# Shaping a minibinder against an archaeal metallo-beta-lactamase domain protein

The target is a metallo-beta-lactamase domain-containing protein from Archaea.

Target sequence: MVTCARAIHTKGSVAYCFEEKAKRTFLKEKALSLGIPEGRLFSKLQRGQEIEVLGKKFTPEDVLSEPSPGRKFVYTGDTKPSGRLADFFRNADALIHDCTYSKDEEDLVEGSAHSTTVQAAEAAKSADVKALYLTHLSQRYQDPKRLEEEAREVFKNSFVAEDFLRVKVAKHKTQY

Starting binder sequence: NNEMKRTVTTSSGRIFDISVEMDPETEDLVMEPTNPQGGDVSPEDHNEAMIMLMQAGEEFFASQ

Modelled complex:
Amino acid sequence: MVTCARAIHTKGSVAYCFEEKAKRTFLKEKALSLGIPEGRLFSKLQRGQEIEVLGKKFTPEDVLSEPSPGRKFVYTGDTKPSGRLADFFRNADALIHDCTYSKDEEDLVEGSAHSTTVQAAEAAKSADVKALYLTHLSQRYQDPKRLEEEAREVFKNSFVAEDFLRVKVAKHKTQY
Amino acid sequence: NNEMKRTVTTSSGRIFDISVEMDPETEDLVMEPTNPQGGDVSPEDHNEAMIMLMQAGEEFFASQ
């Protein structure tokens, strides 16, 4: 399981990914149902220690949820569309992707390290990301909302990143 | 530990405040660069700030 940051160098740019470690939640109700009293013994289990109650042993494994995958964040600067990046982007909760041009300027992408709205959205869709943030827009566009709408035709959860992007990602739900 | 905040400086000398924060109630994660000086930021400075924000995110999770 990937549990730390990775970087990949593409020609003329760097893509950077980090992932939260997978988490397991302490299941208080399950611990109580097993006869484990609340208090110091819960703390021992949470610290990874084995305990004993009335001659019966319990381990942290008895009271932890199934692992929940960590949250994943990907930033890529000026980058050409690439099939190799699909796995790098896979299942990201937030993908911040280069988007210099509208779909109408696809010929301007030729020979450059930039992407169109549609190319970025297709990358997001193919990688099954949760949200796409488009950045590095060309100054030629007076209304960046049009670029956002172009991307949304391909990948609904697309946003144009303002100069100072705030990224908020909700906690993943616990899997029991 | 619910947050990591730091002031960073790009190679051109542009200053950003970056933060990685986890809401103590919802555990929602918020990552943000801010430009305390205001004004326009070059694409190069923005890219550097984003890389440093991602590195701070890595450090935040490694400390957990």

Every structure and binding outcome here is computed rather than measured.

## The helix and the target's N-terminus

The first candidate, L53F+A62E, is predicted to bind much more tightly than the starting design. Neither original residue holds a steady contact. Phe53 now grazes target Ile96, while the longer, polar Glu62 lies against target Met1 and Val2 and hydrogen-bonds to Thr3. Either substitution may help by extending the helix's footprint, and both enter the template, the design on which subsequent candidates build.

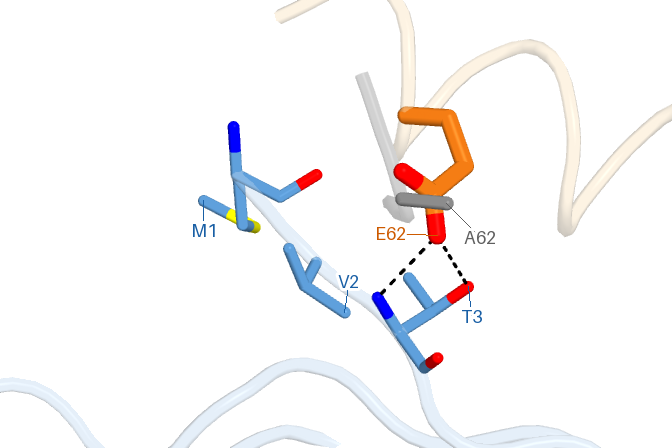
A62E beside target Met1, Val2 and Thr3, with the old side chain gray, the new one orange and target residues blue. Dashes in these pictures mark polar contacts in a single prediction; the text goes by what most predictions agree on, which may be fewer bonds.

## The strand's acidic end and the aromatic patch

E27Q+M54E ranks far lower than the template and yields no reliable pose. In the template, binder Glu27 forms salt bridges with target Lys23 and Lys171, while Met54 nestles among target Tyr16, Phe18, Phe73, Val74 and Tyr75. The pair removes a complementary charge and puts another in a hydrophobic patch, both plausible costs.

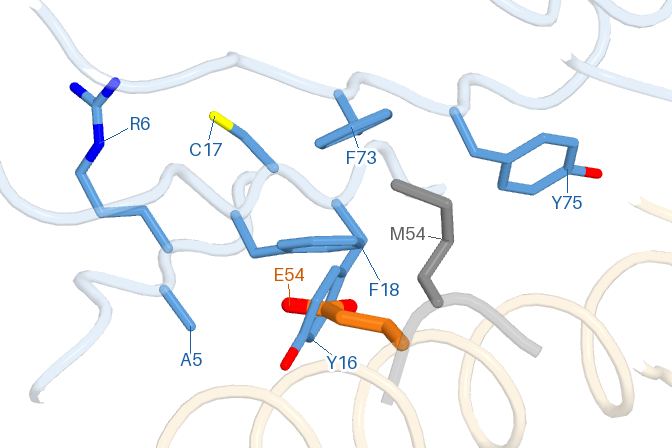
M54E, overlaid on the template's pose, near target Tyr16, Phe18, Phe73 and Tyr75.

With M31T+E58Y, predicted affinity decreases sharply, and the binder cannot be placed with confidence. Binder Met31 normally covers target Phe18 and Phe73 while its backbone pairs with Val167. Binder Glu58 rests on target Ala5 and Phe18 and hydrogen-bonds to Tyr16. Threonine may be too short for the first role, or tyrosine too bulky for the second.

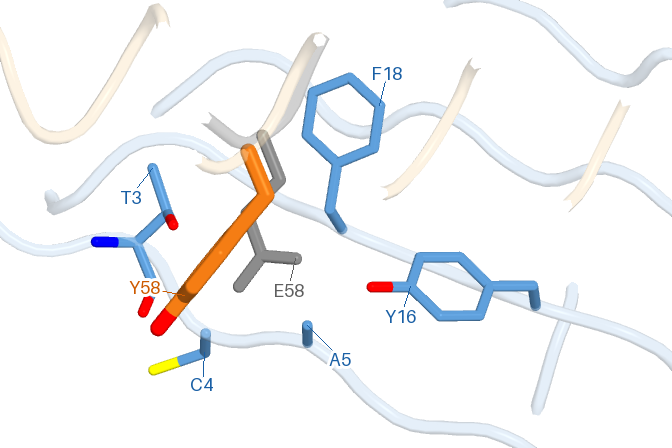
E58Y, overlaid on the template's pose, near target Ala5, Tyr16 and Phe18.

E27F+F61L is expected to be a much weaker binder, again without a dependable pose. Phenylalanine cannot form the salt bridges of Glu27, and leucine replaces a ring that lies against target Phe18, Glu20 and Phe73. This candidate cannot separate the two effects.

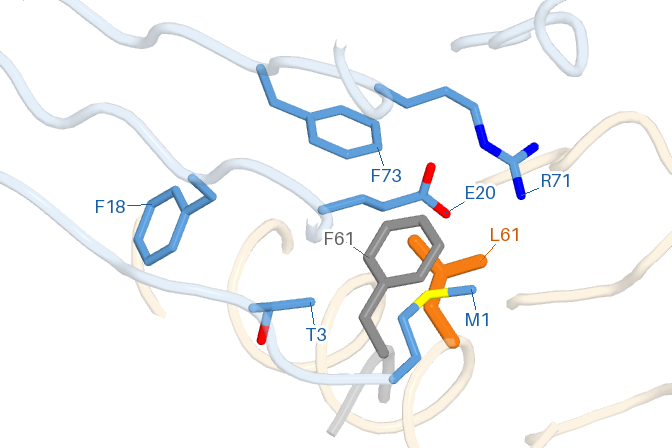
F61L among target Phe18, Glu20 and Phe73.

E27Q+M54I also ranks far worse. Gln27 keeps the backbone hydrogen bond to target Arg71 and still touches Lys171, but the salt bridges disappear. Ile54 reaches only target Phe18 and Tyr75, and binder Gln55 and Glu58 lose interactions with target Tyr16. A beta-branched side chain seems to fill this patch less fully than flexible methionine.

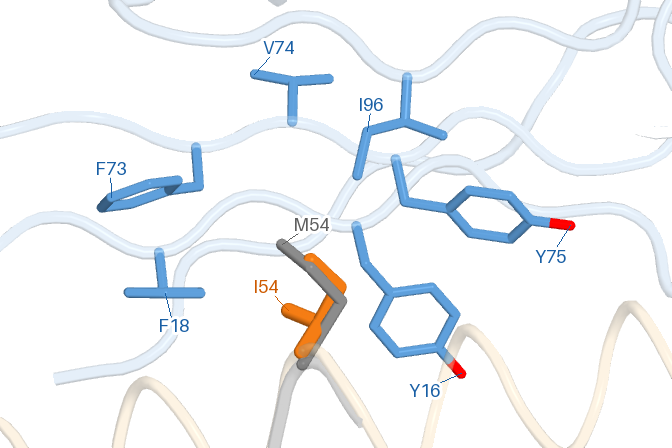
M54I against target Tyr16, Phe18, Phe73, Val74 and Tyr75.

## The helix ends and the paired strand

Predicted affinity decreases with P43Y+Q64I. Tyr43 preserves the proline's contact with target His136 and adds Asp78, while position 64 makes no lasting contact in either form. Binder Glu58 slips off target Ala5, but the contacts offer no clear explanation.

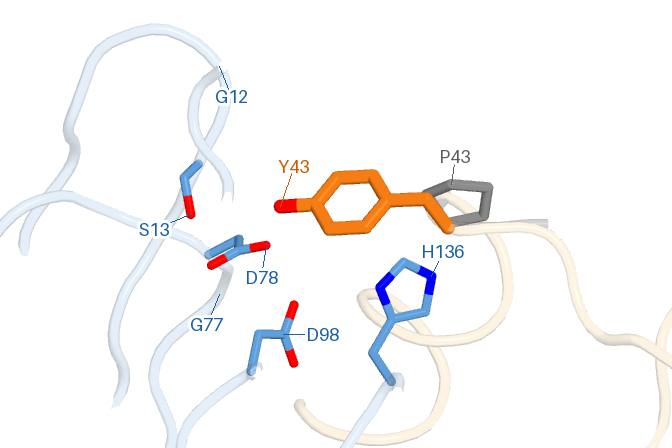
P43Y near target Asp78 and His136.

D28Q+E32G is predicted to bind far more weakly, in a shifted pose. Binder Asp28 touches target Ala170 and hydrogen-bonds to the Lys171 backbone, whereas Gln28 lies on Lys168 and Val169. Gly32 gives up the glutamate's packing on target Arg166, and binder Met31 leaves target Phe18. Glycine's flexibility may also loosen the strand.

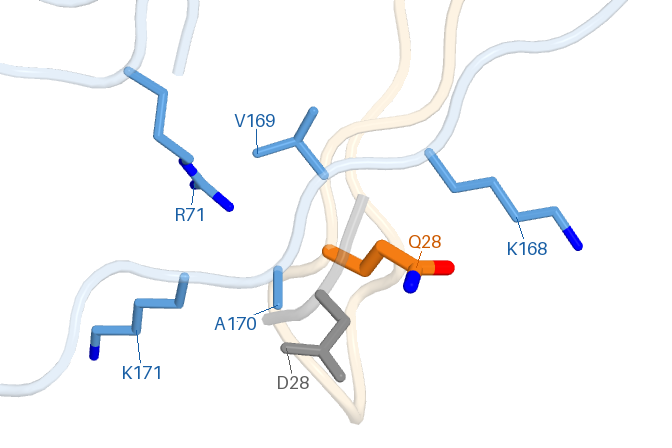
D28Q beside target Lys168, Val169, Ala170 and Lys171.

## The helix face and its surroundings

H46Y+M54Y ranks lower than the template. Binder His46 hydrogen-bonds to target Asp98 and leans on His136, but Tyr46 does neither, only brushing Tyr75, Phe164 and Leu165. Tyr54 gains target Cys17 while losing Phe73 and Val74. Contacts at binder positions 27 and 28 also drop away, suggesting that the larger rings disturb how the binder sits.

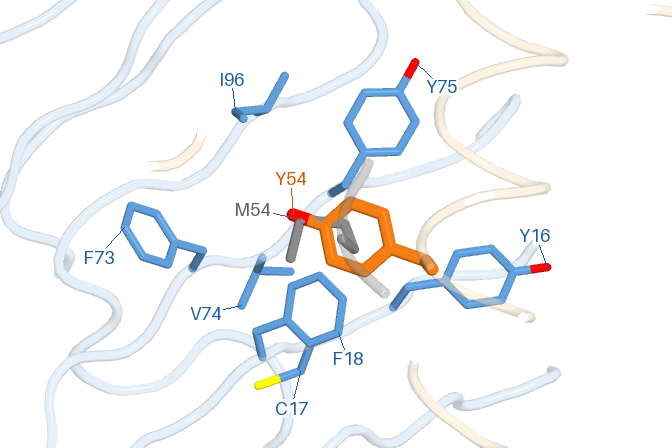
M54Y among target Tyr16, Cys17, Phe18, Phe73 and Tyr75.

For E27Y+G57L, predicted affinity falls steeply. Tyr27 retains the backbone bond to target Arg71 but forfeits both lysine salt bridges. Leu57 presses on target Phe18 and Phe73, where glycine only skims Phe18, yet binder Met31 and Met54 both lose Phe18. The leucine may be displacing its neighbors from a surface they already cover.

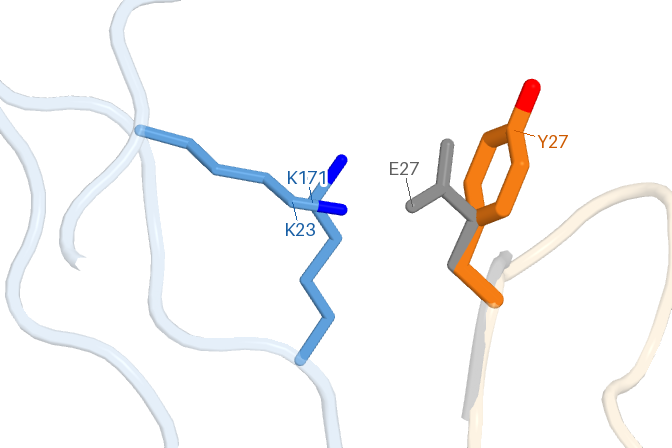
E27Y near target Lys23 and Lys171.

N47Q+F61L is predicted to bind more tightly and becomes the template. Binder Asn47 hydrogen-bonds to target Tyr75, whereas the longer Gln47 packs there and reaches on to bond with Ser13 and the Val14 backbone. Leu61 keeps target Phe18 and Glu20 and trades Phe73 for Thr3. Leucine is evidently acceptable here, which points to E27F as the likelier liability in the earlier F61L pairing.

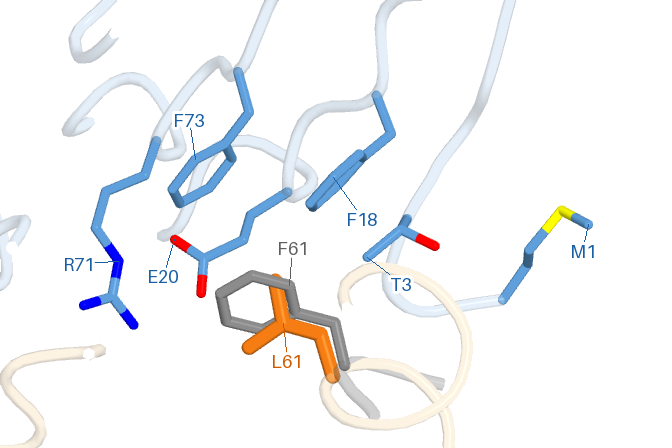
F61L beside target Thr3, Phe18, Glu20 and Phe73.

## The strand and the connecting loops

D28L+D40P ranks far below this new template, with no trustworthy pose. Binder Asp28 hydrogen-bonds to the backbone of target Lys171, and Asp40 to target Gln139. Neither replacement has a polar side chain to continue these bonds, and proline also constrains the loop.

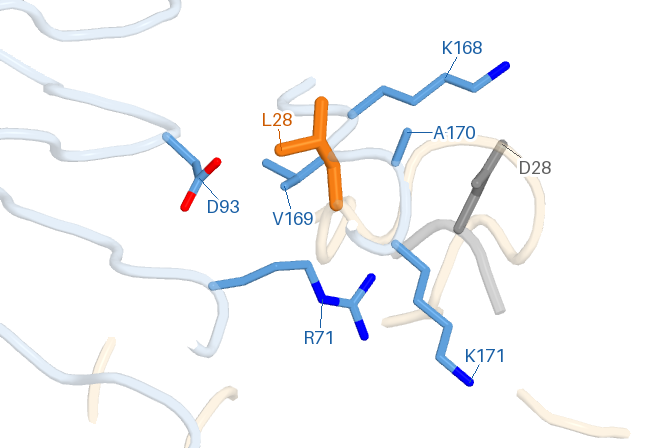
D28L, overlaid on the template's pose, near target Lys168, Ala170 and Lys171.

S12D+V30I is expected to be a far weaker binder, and its placement is uncertain. Binder Ser12 has no stable target contact, while Val30 sits against target Arg166 and Lys168. Isoleucine adds little bulk, so the contacts do not account for so large a change.

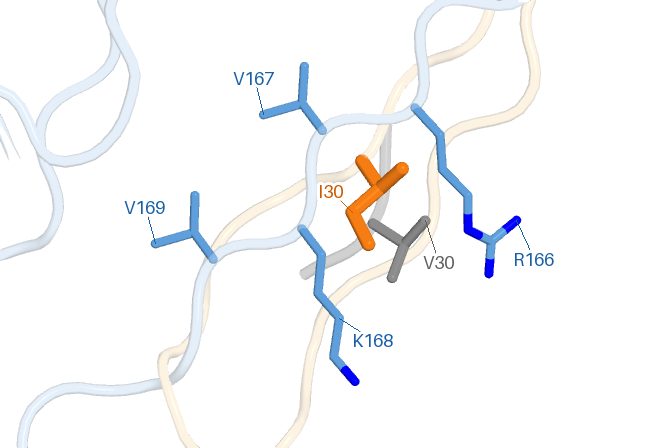
V30I, overlaid on the template's pose, near target Arg166 and Lys168.

Predicted affinity decreases greatly with E27D+H46N, which likewise gives no reliable pose. Aspartate keeps the charge of Glu27 but may fall short of target Lys171. Asparagine remains polar but lacks the histidine ring that lies on target His136, and it may not reach Asp98.

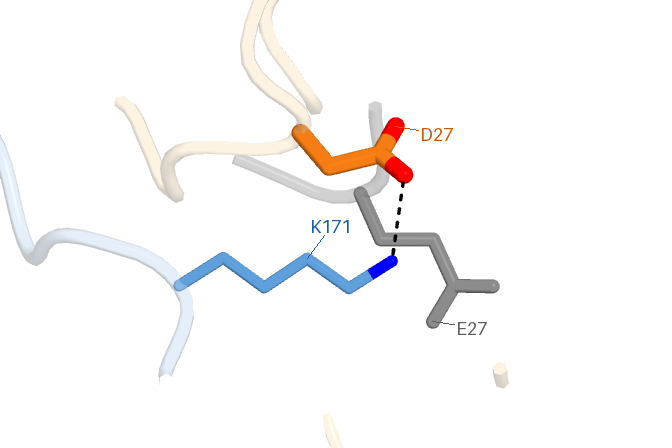
E27D near target Lys171.

## The hydrophobic center

V30W+M54L ranks worse. Trp30 touches target Arg166 and Lys168 as valine does, and Leu54 meets the same target residues as methionine. Binder Met31 loses target Phe18, hinting at subtly altered packing, but the contacts explain little else.

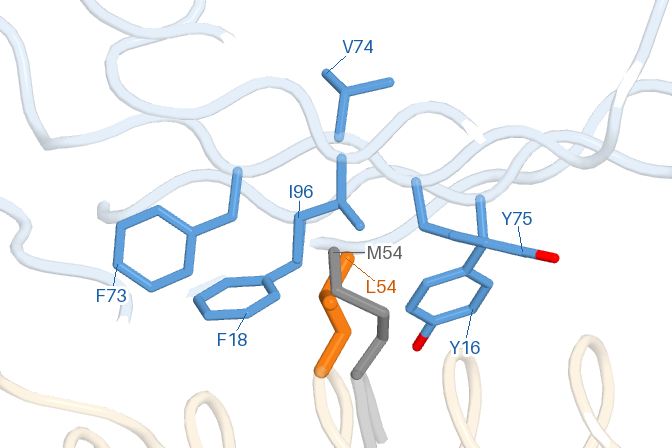
M54L against target Tyr16, Phe18, Phe73, Val74 and Tyr75.

L29D+E32N is predicted to bind much more weakly and cannot be positioned confidently. Binder Leu29 rests on target Phe73 while its backbone pairs with Val169, and Glu32 only grazes target Phe164, Leu165 and Arg166. A carboxylate against the Phe73 ring is the more obvious mismatch, though it is not tested alone.

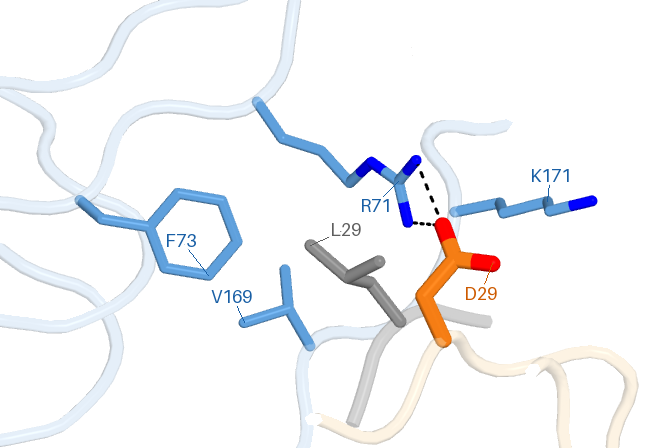
L29D, overlaid on the template's pose, near target Phe73 and Val169.

L29F+G57Y ranks far lower too, with its pose unresolved. Phenylalanine preserves the hydrophobicity of Leu29 beside target Phe73, but tyrosine introduces a large ring where binder Gly57 skims target Phe18. Crowding over these adjacent target aromatics is a plausible cause.

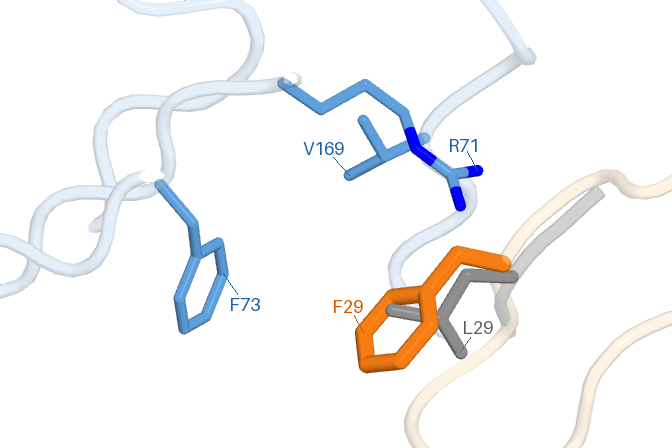
L29F, overlaid on the template's pose, near target Phe73 and Val169.

## The margins of the interface

With M22P+V41Y, predicted affinity drops markedly. Pro22 loses the methionine's light contact with target Arg71, and Tyr41 packs against target His136 in place of valine's backbone hydrogen bond. The backbone bond from binder Glu27 to target Arg71 also vanishes. Proline may distort the binder's own strand, since it lacks an amide hydrogen.

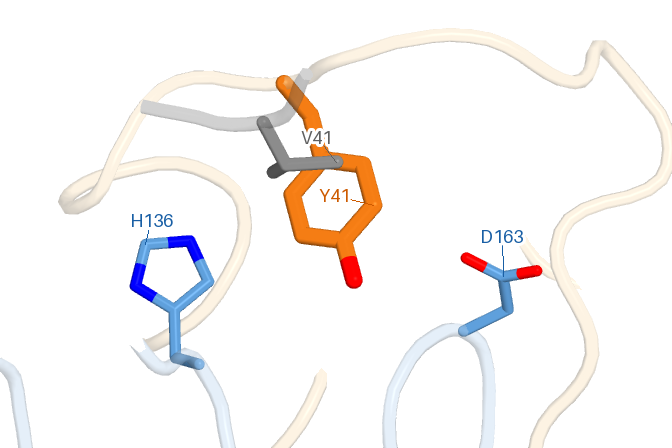
V41Y near target His136 and Asp163.

H46P+L61V is expected to be a much weaker binder and adopts a different pose. Pro46 abandons target Asp98 and His136, lying loosely near Val2, Glu20 and Arg71. Val61 meets target His9 instead of Thr3, Phe18 and Glu20. Both replacements suit helices poorly, and the new contacts probably just reflect the relocation.

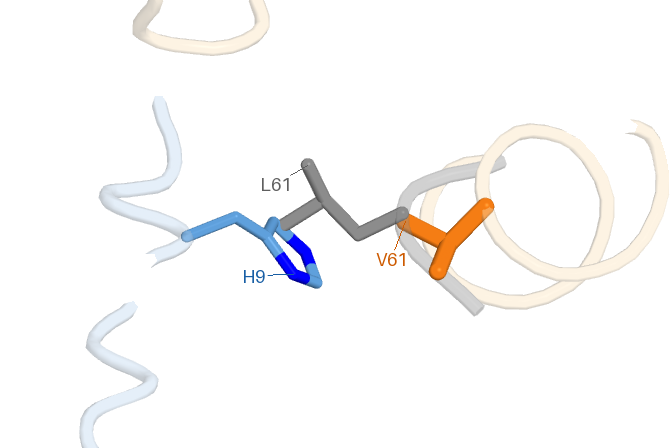
L61V near target His9, with the template binder overlaid on the new pose.

P33I+A56S ranks higher and is carried forward. Binder Pro33 packs against target Leu165, and Ile33 does so while adding a backbone hydrogen bond to it. Isoleucine has the amide hydrogen that proline lacks, which plausibly lets the strand pairing extend. Binder Phe53 settles onto target Ile96 and Leu165, although Leu61 and Glu62 leave target Thr3. Position 56 has no steady contact before or after, but an indirect contribution remains possible.

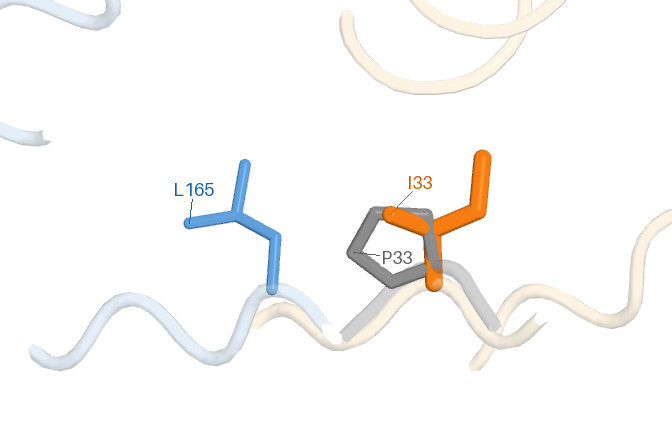
P33I beside target Leu165.

## The assembled interface

The best design overall carries P33I+N47Q+L53F+A56S+F61L+A62E. It ranks far higher than the starting design, and its interface is predicted with confidence.

Final binder sequence: NNEMKRTVTTSSGRIFDISVEMDPETEDLVMEITNPQGGDVSPEDHQEAMIMFMQSGEEFLESQ

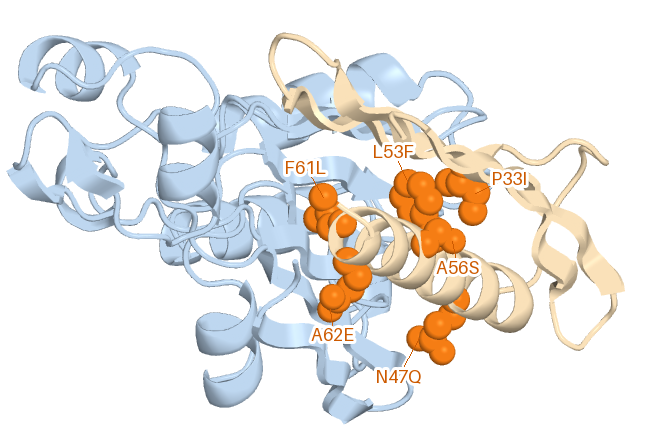
The final complex, with the target pale blue, the binder pale orange and the side chains that differ from the start as orange spheres.

The predictions favor a binder that pairs a strand with the target's edge and lays a helix across the neighboring aromatic patch. Because the substitutions come in pairs, preferences at single positions remain inferences.

On the strand, the backbones of binder positions 29, 31 and 33 pair with target Val169, Val167 and Leu165. Their side chains are best kept hydrophobic and non-aromatic, as leucine, methionine and isoleucine. Glutamate at 27 complements target Lys23 and Lys171, and aspartate at 28 bonds to the Lys171 backbone.

On the helix, flexible methionine at 54 suits target Tyr16, Phe18, Phe73 and Tyr75, with glycine at 57 leaving room beside it. Phenylalanine at 53 covers target Ile96 and Leu165, and leucine at 61 meets target Phe18. Around this center, the models favor polar residues with enough reach: histidine at 46 for target Asp98, glutamine at 47 for the Val14 backbone, and glutamate at 58 for Tyr16 and at 62 near the target's N-terminus.

The predictions argue against neutralizing or shortening binder Glu27, placing charge on the aromatic patch, adding bulk at position 57, and putting proline where a backbone hydrogen bond is needed.